# Shaping a nanobody against RsfS

The target is the ribosomal silencing factor RsfS from Bacilli, a protein that keeps the two ribosomal subunits from joining. The site in question spans the face of a β-sheet, the helical stretch beside it and neighbouring loops.

Target sequence: MTTALDVNTVLETAVKAIDGKKANNIVALDMRNVSLMADYFVIADAASNRQVQAIVTEVKDKVQAAGGEVKLIEGFQSADWVLVDLGDVIVHVFSTEQRDFYNLERLWHDAPYVDLTTLLIAD

Starting nanobody (VHH): EVQLVESGGGLVQPGGSLTLSCAASGFTFSPYIMAWYRQAPGKKRELVAFILEPGIRVYMKSVKGRFTISRDNAKNSVYLQMNSLRAEDTAVYYCAAIGPKDAESYWGQGTLVTVSS

Here is the predicted structure of the unmutated complex.
Amino acid sequence: MTTALDVNTVLETAVKAIDGKKANNIVALDMRNVSLMADYFVIADAASNRQVQAIVTEVKDKVQAAGGEVKLIEGFQSADWVLVDLGDVIVHVFSTEQRDFYNLERLWHDAPYVDLTTLLIAD
Amino acid sequence: EVQLVESGGGLVQPGGSLTLSCAASGFTFSPYIMAWYRQAPGKKRELVAFILEPGIRVYMKSVKGRFTISRDNAKNSVYLQMNSLRAEDTAVYYCAAIGPKDAESYWGQGTLVTVSS
Repeated sequence: MTTALDVNTVLETAVKAIDGKKANNIVALDMRNVSLMADYFVIADAASNRQVQAIVTEVKDKVQAAGGEVKLIEGFQSADWVLVDLGDVIVHVFSTEQRDFYNLERLWHDAPYVDLTTLLIAD
Repeated sequence: EVQLVESGGGLVQPGGSLTLSCAASGFTFSPYIMAWYRQAPGKKRELVAFILEPGIRVYMKSVKGRFTISRDNAKNSVYLQMNSLRAEDTAVYYCAAIGPKDAESYWGQGTLVTVSS
């Protein structure tokens, strides 16, 4: 039996990495009863494309360090919308303008938000 | 008038392949997220895959590695290559154009895919 890193540990690791790089408007959607694409979507934005890239790199590094697998990263070069596929968790990091433009969250308005209060560092 | 017209559906045996096409007209194609949904009898419509420029693609877990979504902005078209088909892939497949902020979203009429021996 192959044991994968627990999905909740992957989610926590990703959210903490994103918050550690000072991303904006970090949300997690519980997709388990809404879509078969993933268990969770994590969505955040940043003011610049460089910050988007820095956030994505941190997510990759921290998830790998915790023993998780980064299956795919798409959109890294342009960094307007970067997708990081962590298996059961999919991370979406946008530039702020592109997050507003696409409004991706509206596609799953029925998905509950995950309570991130204990994971986010208040500044 | 906006139109999304699907084609390529049909009957195929398990393990077979089909390519679905969706031709779009009546709106500016390139800024739209293009998607394939499917609806099996008695089930909710579900998102199968979506794509945006510059080629970001997201798939439902059960089709990863078997299905490939692509788009051709010069032809205002989106495609779904379906390989290694299984009986559970039987559904009406719908093309959708998901509008950016404040824009309308559009749906096609659907094309039937049946996977059966």

Every structure and binding outcome here is a computed prediction, and none has been measured. Residues are numbered sequentially along each chain, without an antibody numbering scheme.

The site has a hydrophobic middle, including the target's Met37, Trp81, Leu83 and Trp108, with charged residues such as Glu74, Asp85 and Arg106 around it. All changes are made in the binder. Each mutant is built from and compared with the best design so far, called the baseline.

## CDR2 and the edges of the site

What happens if we put a proline into CDR2, with p.Val58Pro? Predicted binding is weaker. The binder's Val58 rests against the target's Met37 and Leu83, whereas the mutant cannot be placed reliably on the target. Proline restricts the backbone and lacks an amide hydrogen, so it may distort this stretch.

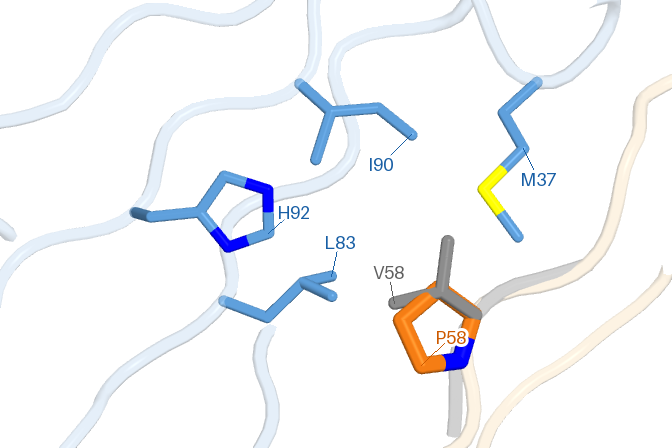
The change p.Val58Pro, with the old side chain in gray, the new one in orange and the target's Met37, Leu83, Ile90 and His92 in blue. These views use one predicted model apiece and draw its polar contacts as dashes; the text follows the consensus of the predictions, so the two can differ.

How does p.Ile56Val in CDR2 fare together with p.Lys101Met and p.Ser105Asp in CDR3? Predicted binding is stronger, and this mutant becomes the baseline. Valine keeps isoleucine's contacts with the target's Glu74, Trp81 and Leu83. Methionine gives up lysine's salt bridge and packing with the target's Asp100, but retains the packing and backbone hydrogen bond with its Phe101.

The binder's Asp105 forms a salt bridge to the target's Arg106, where serine had no steady partner, and the binder's Phe50 now also reaches the target's Leu104. The new charge pair is a plausible contributor, though the three changes share the credit.

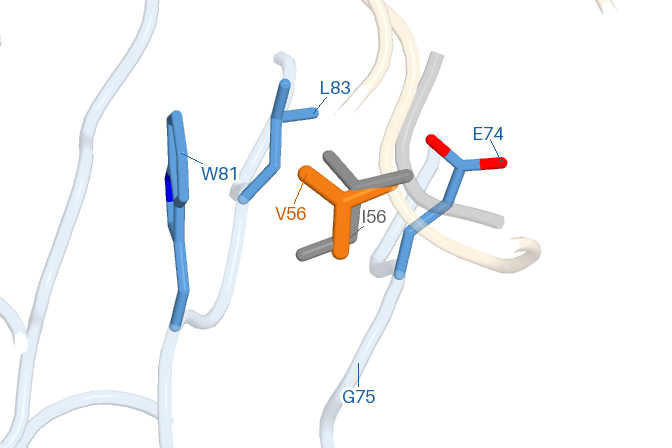
The change p.Ile56Val beside the target's Glu74, Trp81 and Leu83.

Does restoring a positive charge with p.Met101Arg matter? Predicted binding is about the same, so methionine stays. Arginine loses the packing against the target's Phe101 but keeps the backbone hydrogen bond, suggesting that the main chain matters more here than the side chain.

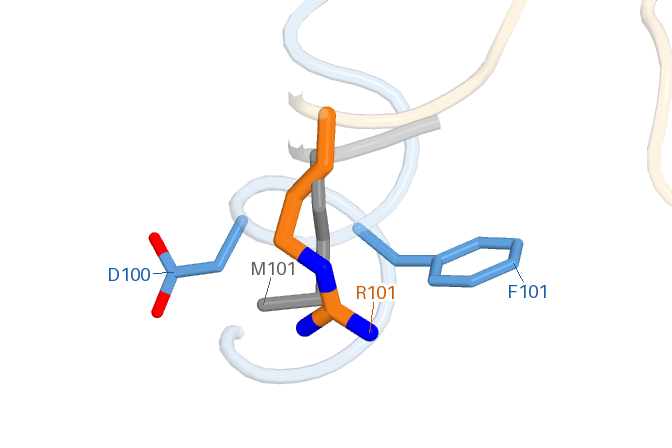
The change p.Met101Arg with the target's Asp100 and Phe101.

And if we take a charge out of CDR2, with p.Arg57Ser? Computed binding hardly moves, and the baseline keeps arginine. The salt bridge to the target's Glu74 disappears, as does the contact between the binder's Val56 and the target's Leu83, but the backbone hydrogen bond to Glu74 survives. Perhaps the salt bridge adds little because water competes for both charges.

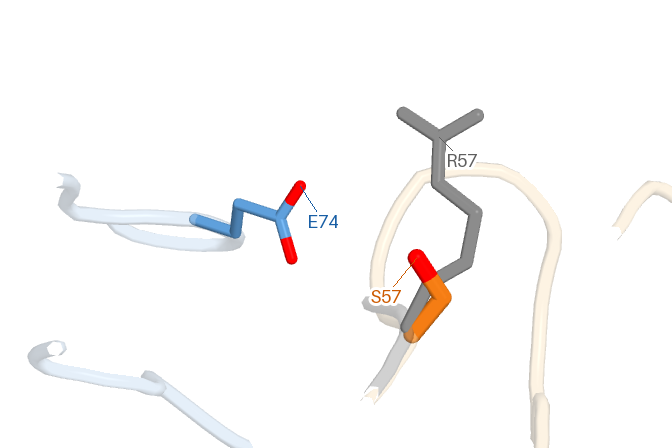
The change p.Arg57Ser next to the target's Glu74.

## The helical stretch and its aromatic neighbours

What does leucine do in the middle of CDR3, as p.Pro100Leu? The change is computed to be strongly unfavorable. The binder's Pro100 lies against the target's Phe101, and with leucine no dependable complex emerges. Since leucine is also hydrophobic, the likely loss is proline's compact shape or its hold on the loop.

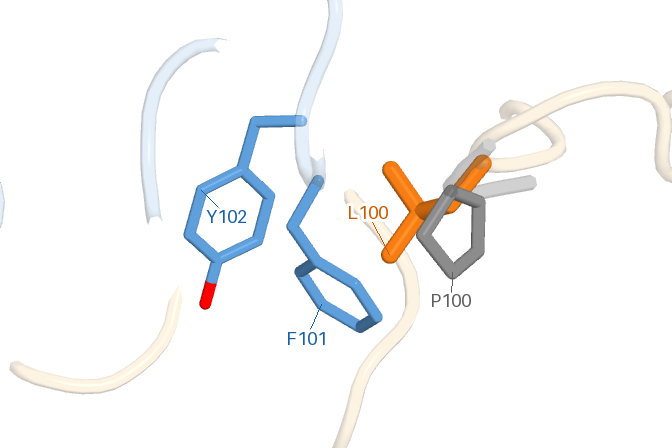
The change p.Pro100Leu near the target's Phe101 and Tyr102.

Suppose we try p.Pro100Arg, along with p.Gly55Ala and p.Tyr59Leu in CDR2? Predicted binding is much weaker. In the baseline, the binder's Gly55 and Tyr59 only graze the target's Glu74 and Met37, respectively, and the mutant has no trustworthy placement to compare. The previous result casts suspicion on losing proline, but the CDR2 changes could also disturb the fold.

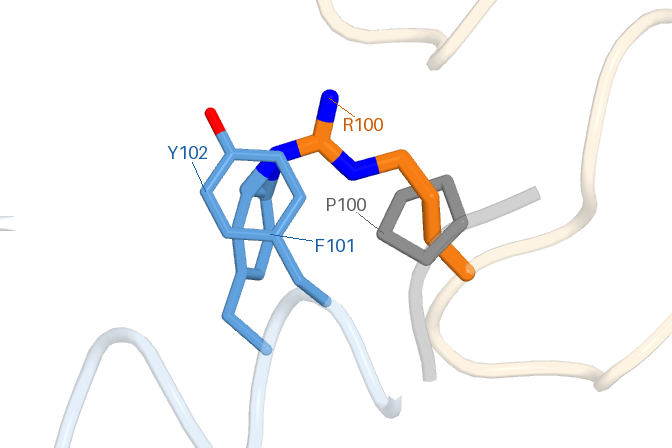
The change p.Pro100Arg with the target's Phe101 and Tyr102.

What would you expect from adding a hydroxyl with p.Phe50Tyr and trimming a methyl with p.Ile98Val? The pair is computed to be highly unfavorable. The binder's Phe50 sits among the target's Met37, Trp81, Leu104 and Trp108, while the binder's Ile98 meets the target's Leu107. Both hydrophobic contacts may be disturbed, but the mutant's position is too uncertain to tell.

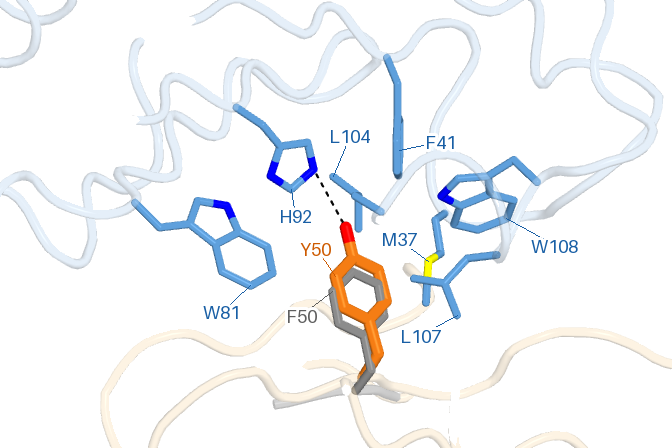
The change p.Phe50Tyr among the target's Met37, Trp81, His92, Leu104 and Trp108.

How does CDR1 respond to p.Pro31Asp? Predicted binding strengthens, and Asp31 joins the baseline. Both proline and aspartate lean on the target's Phe101, so the contacts do not explain the gain. A freer backbone or a more polar loop surface might contribute.

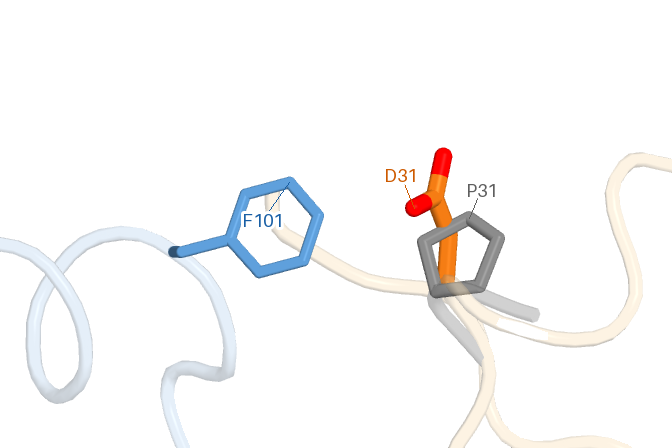
The change p.Pro31Asp beside the target's Phe101.

## Between the sheet and the CDR3 loop

What if we now combine p.Asp31Met with p.Val58Gly? This mutant is predicted to bind more weakly. Methionine still meets the target's Phe101, but glycine scarcely reaches the target's Met37 and Leu83, which valine covers. The binder's Phe50 also loses touch with the target's Leu104 and Trp108. Removing valine's side chain may loosen the whole patch, although giving up Asp31 could cost something too.

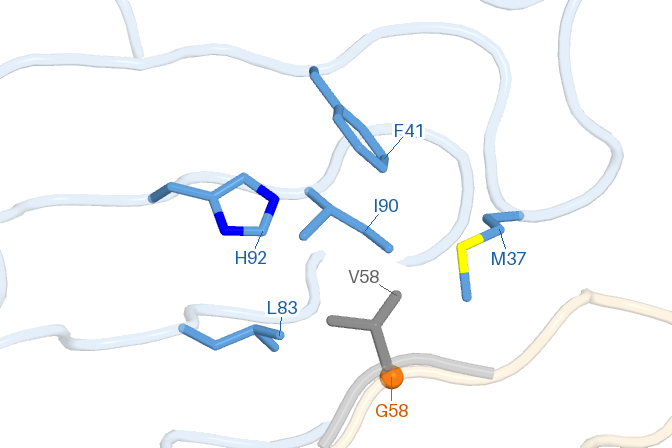
The change p.Val58Gly facing the target's Met37, Phe41 and Leu83.

How does this patch take the polar groups of p.Phe50Tyr and p.Val58Asn? Predicted binding is essentially unchanged, and neither change is kept. Tyrosine trades the contact with the target's Leu104 for packing and a hydrogen bond with its His92, while asparagine preserves valine's contacts. Tyrosine can therefore be accommodated in this setting, which cautions against blaming it alone for the earlier loss.

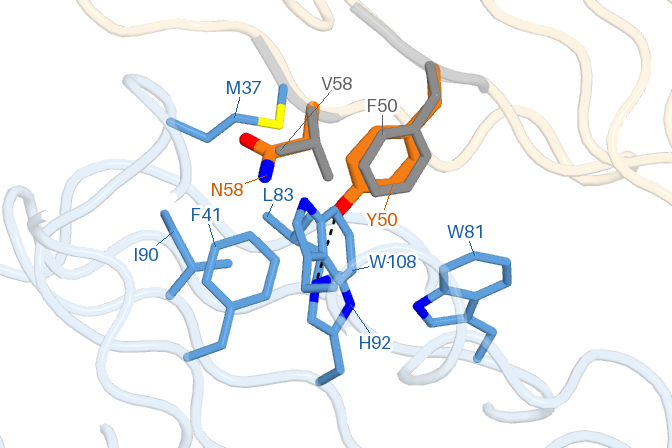
The changes p.Phe50Tyr and p.Val58Asn with the target's Met37, Trp81, Leu83, His92 and Trp108.

What comes of changing CDR3 with p.Ile98Val, p.Pro100Arg and p.Glu104Leu? The combination is computed to be unfavorable. Valine still touches the target's Leu107, and arginine rests on the target's Phe101 while adding a backbone hydrogen bond to its Arg106. Binder position 104 has no steady partner before or after, and the binder's Lys61 gains packing against the target's Leu36. These contacts leave the decline unexplained, though a less rigid loop would fit the other Pro100 replacements.

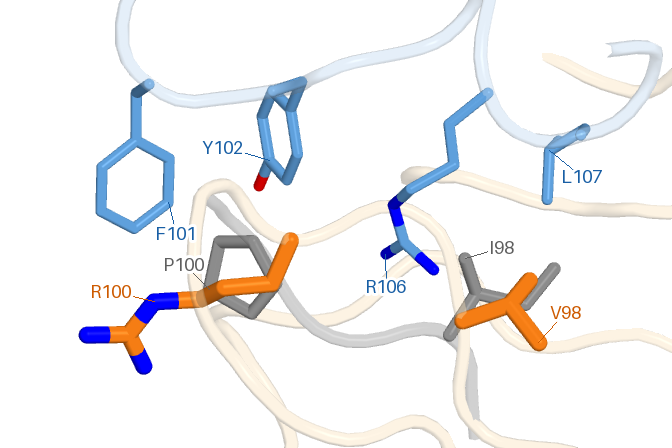
The changes p.Pro100Arg and p.Ile98Val along the target's Phe101, Tyr102, Arg106 and Leu107.

Where does p.Val58Thr with p.Gly99Arg take us? Predicted binding falls sharply. Threonine, similar in shape to valine, stays against the target's Met37 and Leu83. Arginine loses glycine's backbone hydrogen bond to the target's Arg106 and finds no lasting contact, while the binder's Asp31 leaves the target's Phe101. A bulky positive residue near Arg106 may displace CDR3, but its effect is not isolated.

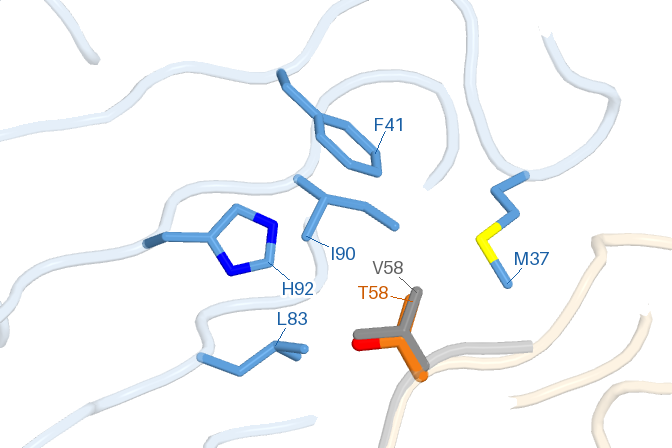
The change p.Val58Thr near the target's Met37, Phe41 and Leu83.

What about p.Arg57Tyr and p.Val58Ile in CDR2, joined by p.Pro100Ala? Modelled binding is far weaker. The original residues engage the target's Glu74, its Met37 and Leu83, and its Phe101, respectively, and the mutant settles into no convincing arrangement. Another loss accompanies the removal of Pro100, although crowding in CDR2 is also possible.

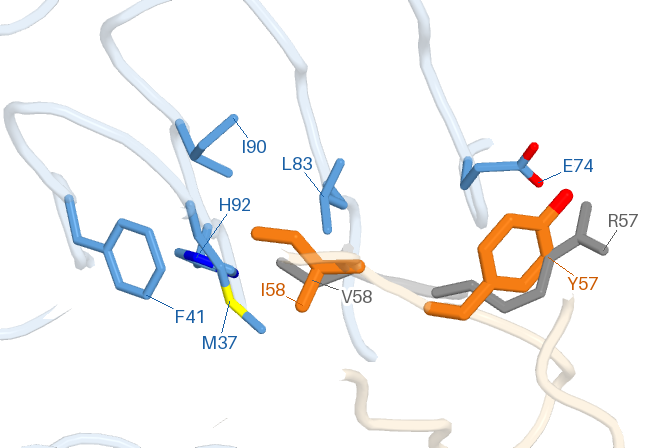
The changes p.Val58Ile and p.Arg57Tyr with the target's Met37, Glu74 and Leu83.

How do p.Ile33Leu in CDR1 and p.Gly99Lys in CDR3 work out together? They are computed to be very unfavorable. In the baseline, the binder's Ile33 nestles against the target's Trp81 and Tyr102, and its Gly99 bonds to the target's Arg106. The mutant's contacts cannot be read with confidence. As with arginine, the size or charge of lysine may be at fault, and leucine's different branching could add to it.

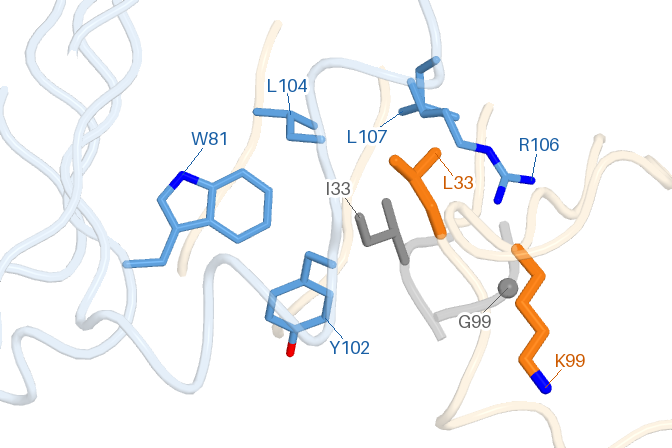
The changes p.Ile33Leu and p.Gly99Lys near the target's Trp81, Tyr102 and Arg106.

What if the replacement is neutral, p.Gly99Asn, and comes with p.Gly55Pro and p.Tyr59Phe? Predicted binding is again much weaker. No reliable complex shows what becomes of the hydrogen bond to the target's Arg106 or the glancing CDR2 contacts. Binder position 99 may need glycine's small size or flexibility, though a proline at position 55 could also bend CDR2 out of shape.

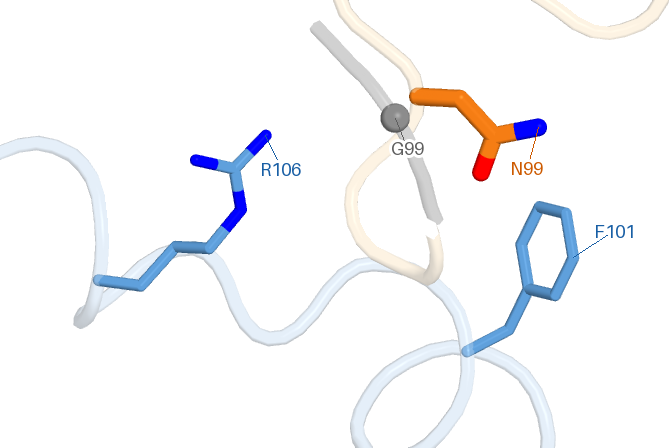
The change p.Gly99Asn beside the target's Phe101 and Arg106.

## Around the target's Trp81

What follows from swapping a methyl for a hydroxyl, with p.Val56Thr? Predicted binding weakens. In the current baseline, valine touches the target's Glu74 and Leu83, whereas threonine touches its Trp81 instead. The side chains are nearly the same size, so this spot appears to prefer a nonpolar one.

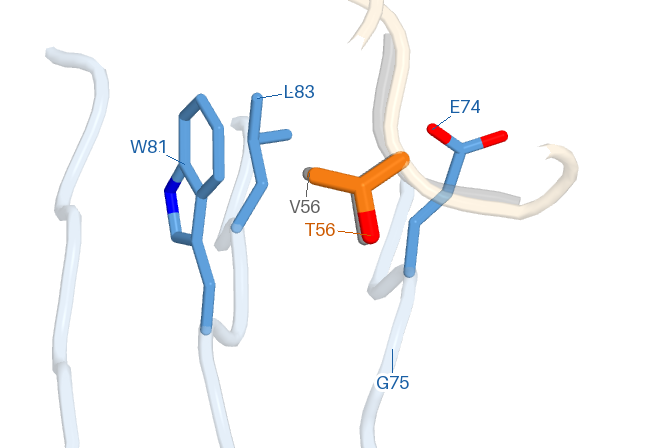
The change p.Val56Thr with the target's Glu74, Trp81 and Leu83.

What happens when we shrink two CDR2 side chains, with p.Phe50Leu and p.Leu52Ala? Predicted binding is much stronger, and both changes enter the baseline. Where phenylalanine presses against the target's Met37, Trp81, Leu104 and Trp108, leucine only brushes its Leu107 and Trp108. The binder's Ala52 keeps the contact with the target's Trp81.

Thinner contacts do not by themselves explain such a gain. Less bulk may let the binder settle more comfortably against the large tryptophan rings, but neither change is tested alone.

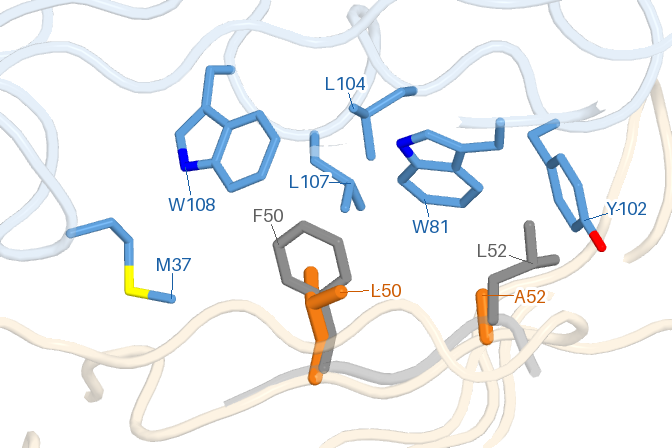
The changes p.Phe50Leu and p.Leu52Ala among the target's Met37, Trp81, Leu107 and Trp108.

How does this baseline take p.Ile33Leu with an acidic partner, p.Gly99Glu? The pair is computed to be strongly unfavorable. Leucine keeps the contacts with the target's Trp81 and Tyr102, and glutamate keeps the backbone hydrogen bond to its Arg106 without forming a salt bridge. The binder's Pro100 gains contact with the target's Tyr102, while the binder's Asp31 loses the target's Phe101, hinting that the loops shift. Positive, neutral and negative replacements of Gly99 all accompany large losses, though always alongside other changes.

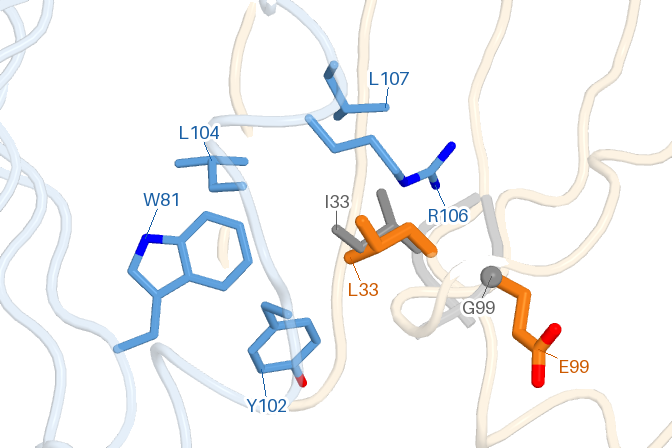
The changes p.Ile33Leu and p.Gly99Glu near the target's Trp81, Tyr102 and Arg106.

## The interface as a whole

The best design in the series carries p.Pro31Asp, p.Phe50Leu, p.Leu52Ala, p.Ile56Val, p.Lys101Met and p.Ser105Asp. Its predicted binding is much stronger than that of the starting nanobody, and its interface is modelled with confidence.

Final sequence: EVQLVESGGGLVQPGGSLTLSCAASGFTFSDYIMAWYRQAPGKKRELVALIAEPGVRVYMKSVKGRFTISRDNAKNSVYLQMNSLRAEDTAVYYCAAIGPMDAEDYWGQGTLVTVSS

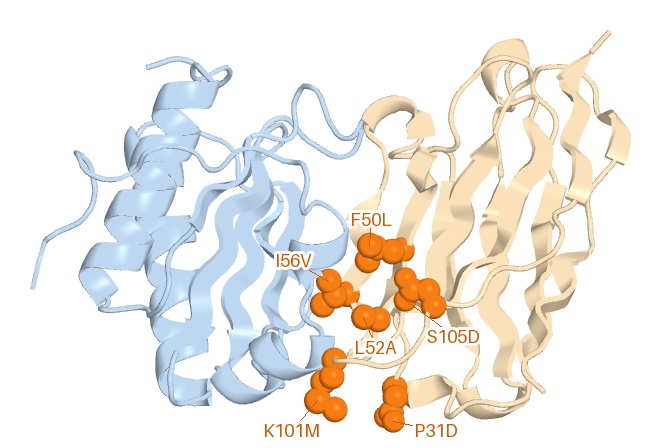
The whole final complex, with the target in pale blue, the binder in pale orange and the side chains that differ from the start as orange spheres.

So what does RsfS want from a binder? Over its hydrophobic middle, the predictions favor nonpolar side chains of modest size: the binder's Leu50 and Ala52 as a pair, Val56 against the target's Trp81 and Leu83, and Val58 against its Met37 and Leu83. The binder's Ile33 and Ile98 extend this packing to the target's Tyr102 and Leu107.

Along the helical stretch, they favor a CDR3 with Gly99 and Pro100, backbone hydrogen bonds to the target's Phe101 and Arg106, and probably an acid at binder position 105 to pair with that arginine. Aspartate is preferred to proline at binder position 31, while positions 57 and 101 allow some freedom of side chain.

The framework also takes part, although no mutant tests it. The binder's Leu47 and Met60 cover the target's Met37 and Leu36, its Lys61 pairs with the target's Asp39 and Asp88, and its Lys64 with the target's Asp85.

The predictions argue against proline, and probably glycine, at binder position 58, against threonine at 56, and against replacing Gly99 or Pro100. They also give no reason to add bulk near the target's tryptophans simply to make more contacts.